# Designing a minibinder against the ribonuclease P protein component

The target was the ribonuclease P protein component from Pseudomonadota.

Target sequence: MSQKFPKSARLLNAHDYSQVFNNCSIRAGSTAGTVLALPVSDDRSRLGIIVAKKNVRLATDRNRIKRLVREYFRNHPLSASMSLVFMAKRGAGTLSNADVTGDLDRLWRKLNHKHPQIRFENDQ

Starting binder sequence: DEDNFKVYNKPMTVPEDKVDEAIEYMKNKLKEKGIITDETEPDAEIFPGEDDGKVEVLLYVLQ

The two are predicted to dock like this:
Amino acid sequence: MSQKFPKSARLLNAHDYSQVFNNCSIRAGSTAGTVLALPVSDDRSRLGIIVAKKNVRLATDRNRIKRLVREYFRNHPLSASMSLVFMAKRGAGTLSNADVTGDLDRLWRKLNHKHPQIRFENDQ
Amino acid sequence: DEDNFKVYNKPMTVPEDKVDEAIEYMKNKLKEKGIITDETEPDAEIFPGEDDGKVEVLLYVLQ
């Protein structure tokens, strides 16, 4: 049984996060959080999540936001492979699940627009 | 608002009981480079290291 969020779909360590922080070419913001994205030639996208205690005080809210972001990432493929870091903004914990998901819809739209090329092996 | 967002990071592998020292070291390095000031409060994210008893500290600044 494969995991819903396997290690192959995660940024696992500081090196992985640093690659995105240092080299990202795509940034998108929303009320719930900001995404930094680094297009990659890998066969899949990978996700890292930062929900800092100073931005989201309650542990249950931090876990809720992490879960919502992971579920969204798993269910909404990007048009190109990217390594992503989602960083929750101050106050994200006060948002409803629907508000967070709506922000993720907006973020994903921005990501796909800024890198619209599909991963097809085209002649062009 | 989103356009002013920046991230600076300085990863470092240290023993678990040296995290606070590592954060102070990295903050001082960023101050020497002029990237942050005394009024800046960087954030840190802690990851498991490859060796037992070690962690990786990623210091970052949102600007």

All structures and effects on binding were predicted by computer, and none was measured.

## Design 1: E56->W

Binder E56, on strand 3, had no assignable contacts because the starting binder could not be placed reliably on the target. Tryptophan was predicted to be harmless but no better, so the starting binder remained the parent sequence. W56 rested against target A14, which suggested room for a large side chain but little reward for it.

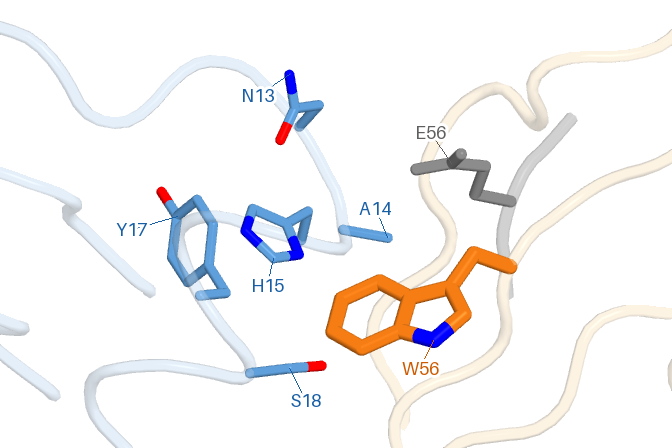
E56->W is shown near target N13, A14, H15, Y17 and S18, with the old side chain gray, the new one orange and target residues blue. Dashes in these pictures mark polar contacts in a single prediction; the text follows the consensus of the predictions, so the two can differ.

## Design 2: F47->I

Binder F47, on strand 2, likewise had no established partners. With isoleucine, predicted binding was reduced, and the mutation was dropped. The binder's placement stayed uncertain, so contacts could not explain the loss.

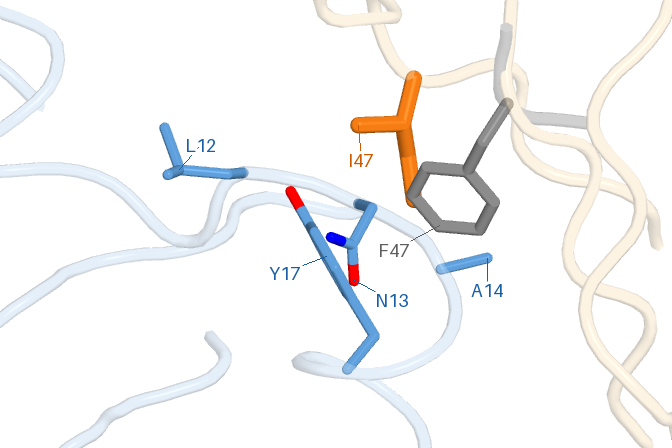
F47->I is shown with target L12, N13, A14 and Y17.

## Design 3: F47->D

The same binder phenylalanine, its partners still undefined, became a small, negatively charged aspartate. This design was inferior by the score and was not kept. No dependable complex emerged, although losses with two such different replacements hinted that the aromatic ring mattered.

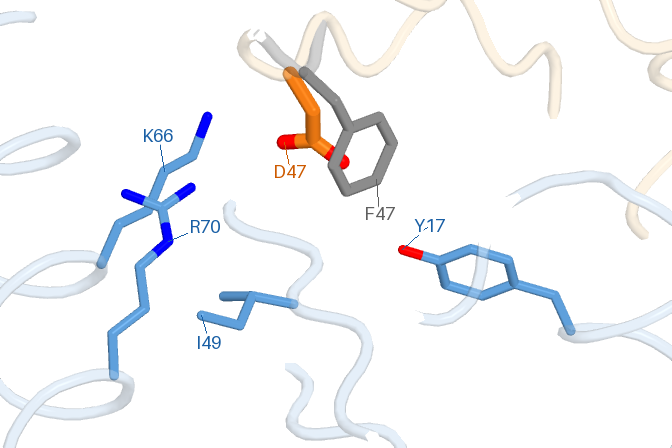
F47->D is shown with target Y17, I49, K66 and R70, with the old binder superimposed on the new pose.

## Design 4: K6->R + D43->S

Binder K6 lay on strand 1 and D43 on strand 2, neither with contacts that could be trusted. The pair was predicted to be helpful, and this design became the parent sequence.

S43 formed a hydrogen bond with target K54, while R6 made no consistent contact. The serine hydroxyl may have helped to position strand 2 by accepting a bond from the lysine, but neither mutation was tried alone, so the credit belonged to the pair.

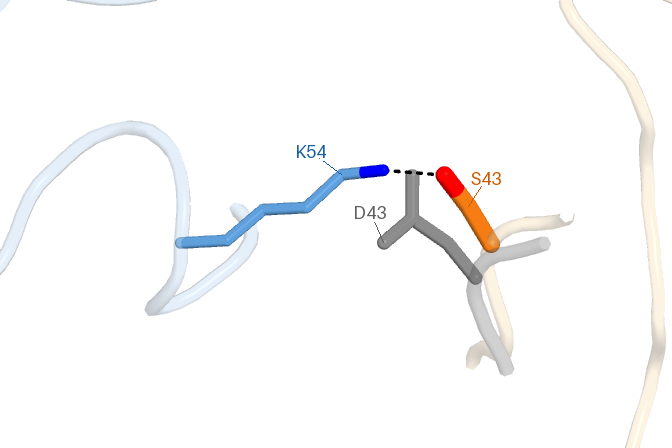
D43->S is shown beside target K54.

## Design 5: E45->I + F47->D

On strand 2 of the new parent sequence, E45 lay against target I50, and F47 against target N13, A14 and Y17. Predicted binding was greatly reduced, and both mutations were discarded. The binder no longer had a reliable placement. Putting a charge against alanine and a tyrosine ring was plausibly costly, though the two mutations' effects could not be separated here.

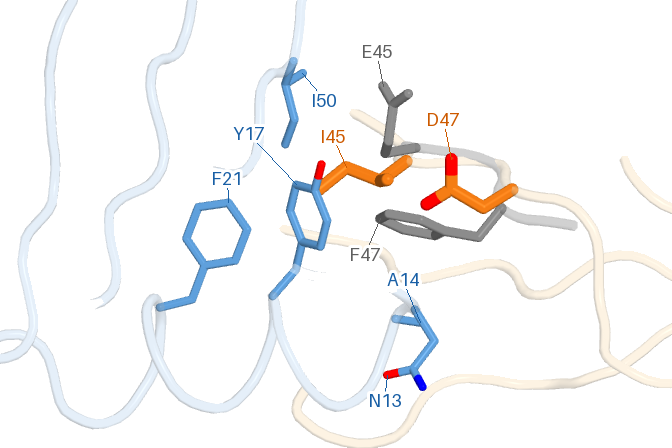
E45->I + F47->D is overlaid on the parent's pose, with target N13, A14, Y17, F21 and I50.

## Design 6: F47->T

Threonine replaced the binder ring that met target N13, A14 and Y17. The design was far inferior by the score and was set aside. Its contacts could not be assigned, but a short, partly polar side chain probably could not cover the surface that phenylalanine had covered.

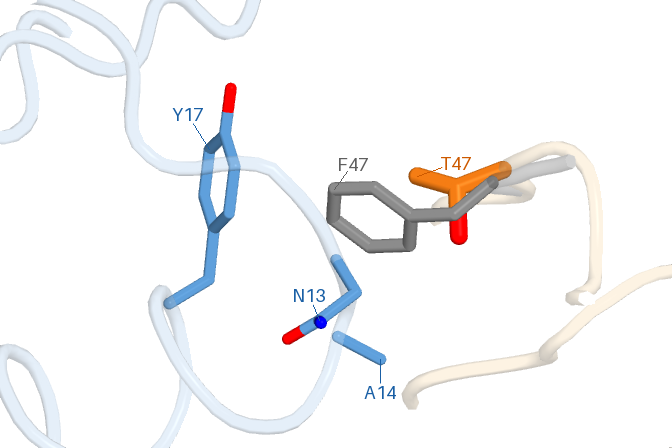
F47->T is overlaid on the parent's pose beside target N13, A14 and Y17.

## Design 7: D3->Y + V7->W

Binder D3, in a loop, only grazed target R27, while V7 on strand 1 sat against target F21. Installing two large aromatic residues was predicted to be harmful, and neither was retained. The modelled complex became uncertain. Tryptophan may have crowded a site that suited valine, or losing the aspartate's charge may have mattered.

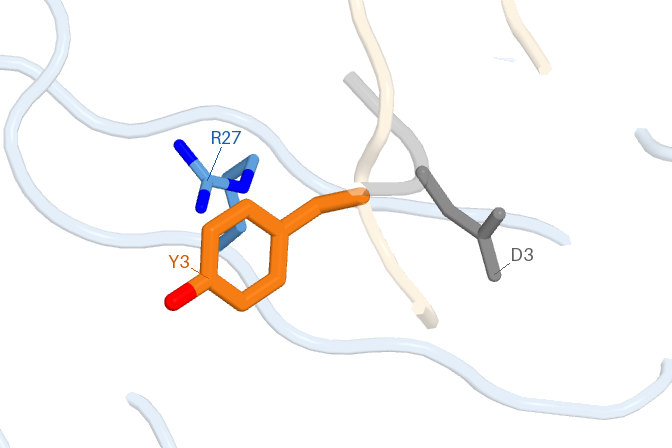
D3->Y is overlaid on the parent's pose near target R27.

## Design 8: E41->N + Y60->F

Binder loop residue E41 had marginal contact with target K54, and Y60 on strand 3 nestled against target F21, I50 and M87. Predicted binding was reduced, so the parent sequence stood. No trustworthy arrangement remained to inspect. The pair removed a negative charge near a lysine and a hydroxyl from an aromatic ring, and either loss could have been responsible.

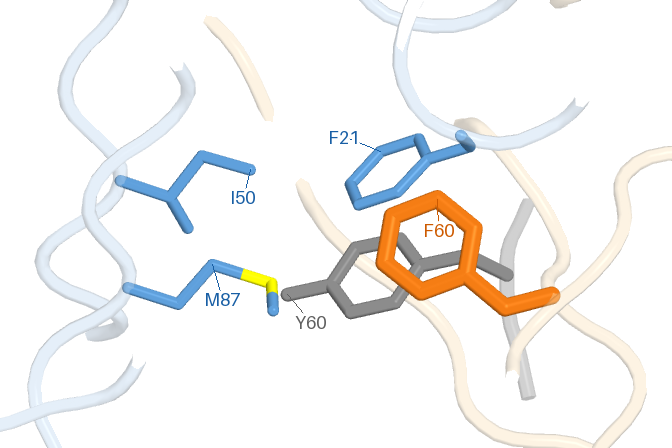
Y60->F is shown with target F21, I50 and M87.

## Design 9: E56->K

In the parent sequence, E56 touched target A14 and hydrogen-bonded to its backbone. Reversing the charge was predicted to be harmful, and glutamate stayed. K56 had no dependable contacts. Lysine's side chain cannot accept a hydrogen bond, but tryptophan had been tolerated in the starting binder, so the added positive charge near a basic target may have been the greater problem.

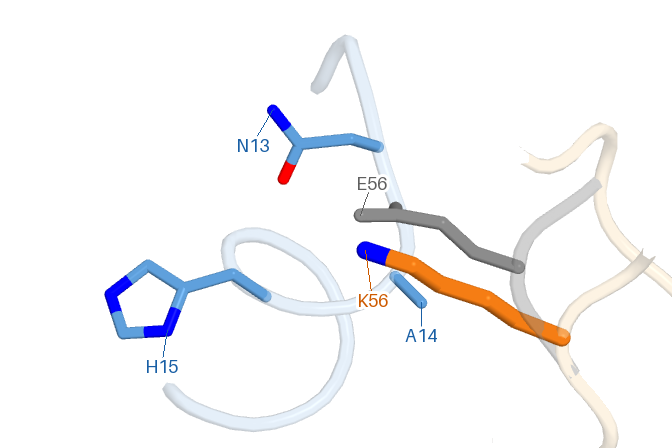
E56->K is shown with target N13, A14 and H15.

## Design 10: F47->M

Binder F47, lying against target N13, A14 and Y17, was exchanged for flexible, nonpolar methionine. Predicted binding was sharply reduced, and the mutation was rejected. The binder lost its well-defined position. Hydrophobic character alone was apparently insufficient, and this patch seemed to favor a flat, rigid ring.

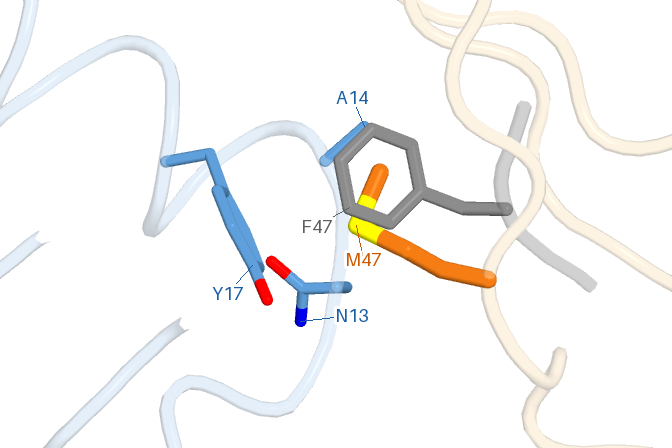
F47->M is shown with target N13, A14 and Y17.

## Design 11: N4->Y + E56->V

Binder loop residue N4 brushed target R27, while E56 contacted target A14 and bonded to its backbone. The combination was predicted to be very harmful and was not carried forward. Neither new residue could be located reliably on the target. Valine's side chain could not have preserved the hydrogen bond, a possible cause, but the bulky tyrosine might also have contributed.

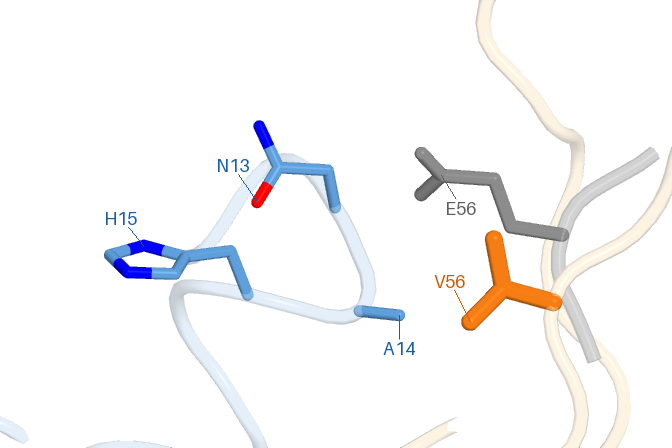
E56->V is shown with target N13, A14 and H15.

## Design 12: F47->D

Aspartate was again tried alone at binder position 47, now in a parent sequence whose F47 covered target N13, A14 and Y17. The result was far inferior by the score, and phenylalanine stayed. No credible docking remained, probably because a charged group was a poor substitute on this largely nonpolar patch. The mutation could thus cause a large loss without the E45->I of design 5.

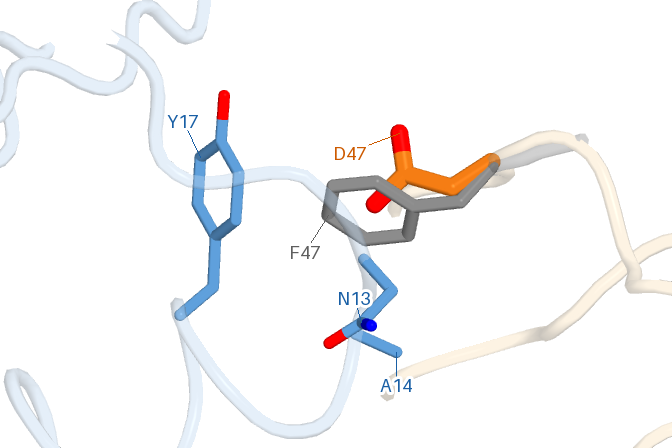
F47->D is overlaid on the parent's pose beside target N13, A14 and Y17.

## Design 13: N4->Q + L58->V

Binder N4 lightly touched target R27, and L58 on strand 3 leaned on target F21. Lengthening the first and shortening the second greatly reduced predicted binding, and both mutations were dropped. The new contacts were uncertain. Valine may have been too short to reach the target's aromatic surface, although an effect of glutamine could not be excluded.

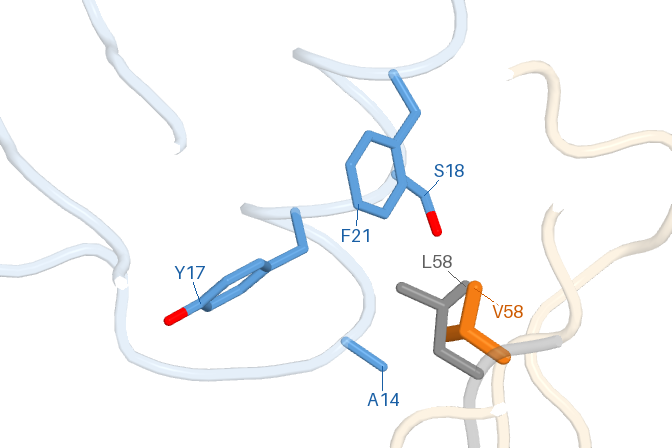
L58->V is shown with target A14, Y17, S18 and F21.

## Design 14: F5->K + E45->P

Binder loop residue F5 sat among target F21, L36 and M87, while E45 on strand 2 met target I50. The pair was predicted to be strongly harmful and was discarded. With no reliable complex, two explanations remained plausible. Lysine brought charge to a hydrophobic patch, and proline, which lacks a backbone amide hydrogen, could have disrupted strand pairing in the binder.

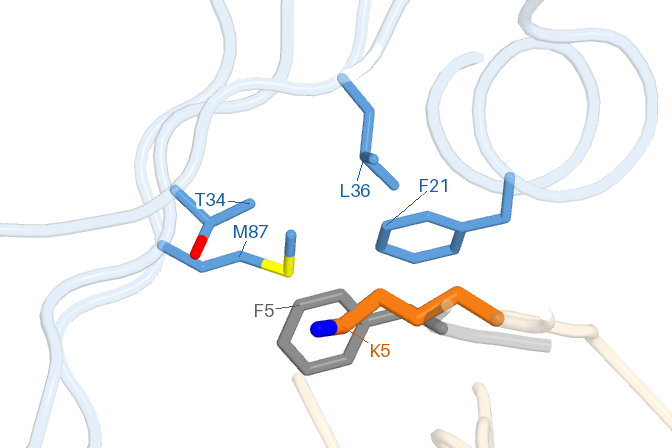
F5->K is shown with target F21, T34, L36 and M87.

## Design 15: F5->K

Here lysine alone replaced the binder phenylalanine that contacted target F21, L36 and M87. Predicted binding was again greatly reduced, and F5 was retained. The binder's position became uncertain even without the proline. The likely cost was lost nonpolar contact, together with the difficulty of burying a charged amine.

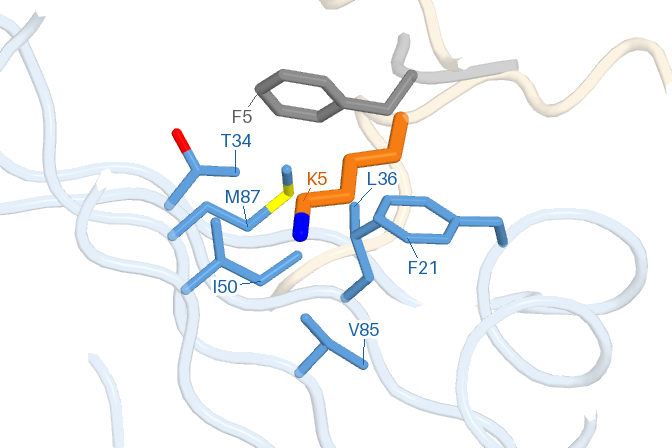
F5->K is overlaid on the parent's pose, with target F21, T34, L36, I50, V85 and M87.

## Design 16: K10->L

Binder K10, on strand 1, had no persistent contact with the target. The leucine design was far superior by the score and became the parent sequence.

L10 had no persistent contact either, but the binder shifted on the target. Binder E2 gained contact with target G29 and a salt bridge to target K110, and binder D3 settled against target A28, while binder Y60 left target F21. Leucine may have stabilized the binder's fold, or removing a positive charge may have eased the approach to a basic protein. Direct contacts at position 10 did not explain the gain.

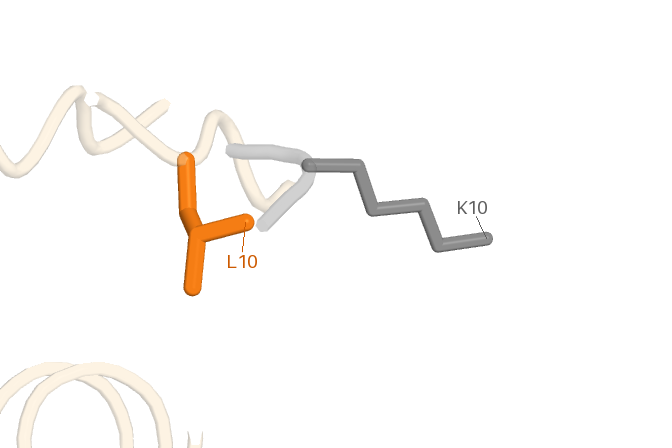
K10->L is shown with no target residue near enough to be drawn.

## Design 17: D3->Y + E41->K

In the shifted complex, binder D3 touched target A28 and K110, hydrogen-bonded to the backbone of target G29, and formed salt bridges with target K110 and K114. Binder E41 made a backbone hydrogen bond to target K54. Replacing both loop acids was predicted to be very harmful, and the parent sequence was kept.

Y3 only skimmed target R27, and K41 found no lasting partner. Binder E2 lost target G29 and binder F5 lost target A28, although binder R6 no longer sat near the like charge of target R27. Loss of the aspartate's polar network was a likely cause, but K41 may have shared the blame.

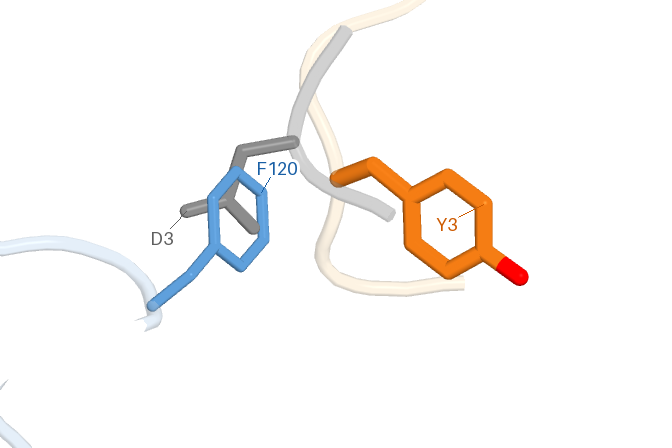
D3->Y is shown with target F120, with the old binder superimposed on the new pose.

## Design 18: E2->D

Binder loop residue E2 lay against target G29 and formed salt bridges with target R106 and K110. Shortening it by one methylene group reduced predicted binding, so glutamate was retained.

D2 kept target G29 and K110 but no longer paired with R106. Neighboring binder D3 also lost its close fit against target A28 and K110 and its bond to the G29 backbone. Since the charge was unchanged, reach appeared to matter, and the shorter acid may have pulled the loop out of position.

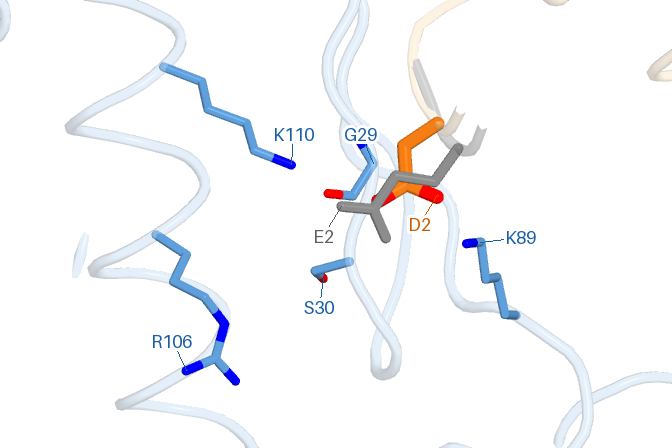
E2->D is shown with target G29, S30, K89, R106 and K110.

## Design 19: D3->E

Binder D3, which engaged target A28, G29, K110 and K114, was lengthened by one methylene group. The design was inferior by the score and was not adopted.

E3 kept only the salt bridge to target K114. Binder E2 exchanged target K110 for K89, and binder F5 lost its backbone bond to target R27 and its contact with target A28. New contacts of binder Y60 with target F21 and binder L62 with target M87 did not compensate. The shorter aspartate probably let the loop lie closer to the target strand.

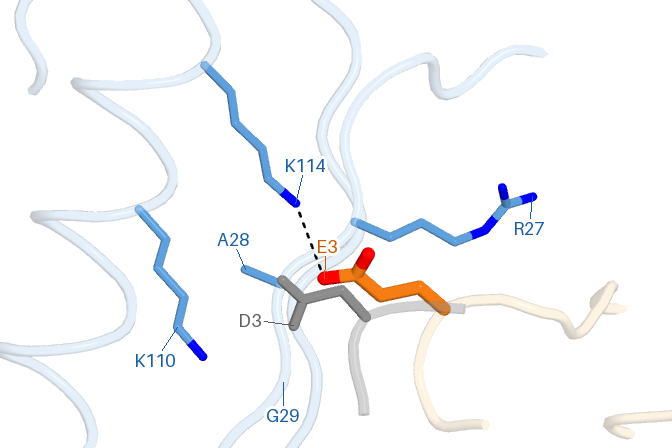
D3->E is shown with target R27, A28, G29, K110 and K114.

## The final design and what the predictions favored

Design 16 was the best overall. It carried K6->R + K10->L + D43->S, its predicted binding was greatly improved over the start, and its interface was modelled with confidence.

Final binder sequence: DEDNFRVYNLPMTVPEDKVDEAIEYMKNKLKEKGIITDETEPSAEIFPGEDDGKVEVLLYVLQ

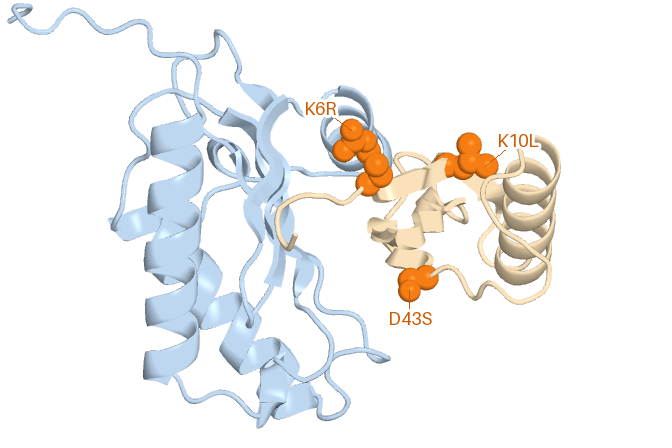
The whole final complex is shown with the target pale blue, the binder pale orange and the side chains that differ from the start as orange spheres.

The predictions favored an acidic binder loop facing target R106, K110 and K114, with glutamate at position 2 and aspartate at position 3. Exchanging one acid for the other was unfavorable at both positions, so length counted as well as charge.

They also favored broad nonpolar contact. Binder F47 covered target N13, A14 and Y17, and outperformed every replacement tried. Binder F5 lay against target R27, A28, T34 and L36, and binder V7 against target F21, L36 and M87. Binder L58 met target A14 and Y17, while binder Y60 met target I50 and M87. Support for V7, L58 and Y60 was less direct, since each was mutated only in a pair.

Polar groups completed the modelled interface, with binder E56 bonding to the target A14 backbone, binder S43 and E41 to target K54, and the untested binder N9 to target S18 and N22. Away from the contact surface, leucine was strongly preferred to lysine at binder position 10. Overall, the predictions favored keeping these features and avoiding charge at binder positions 5 and 47, lysine at 56, and resized acids at 2 and 3.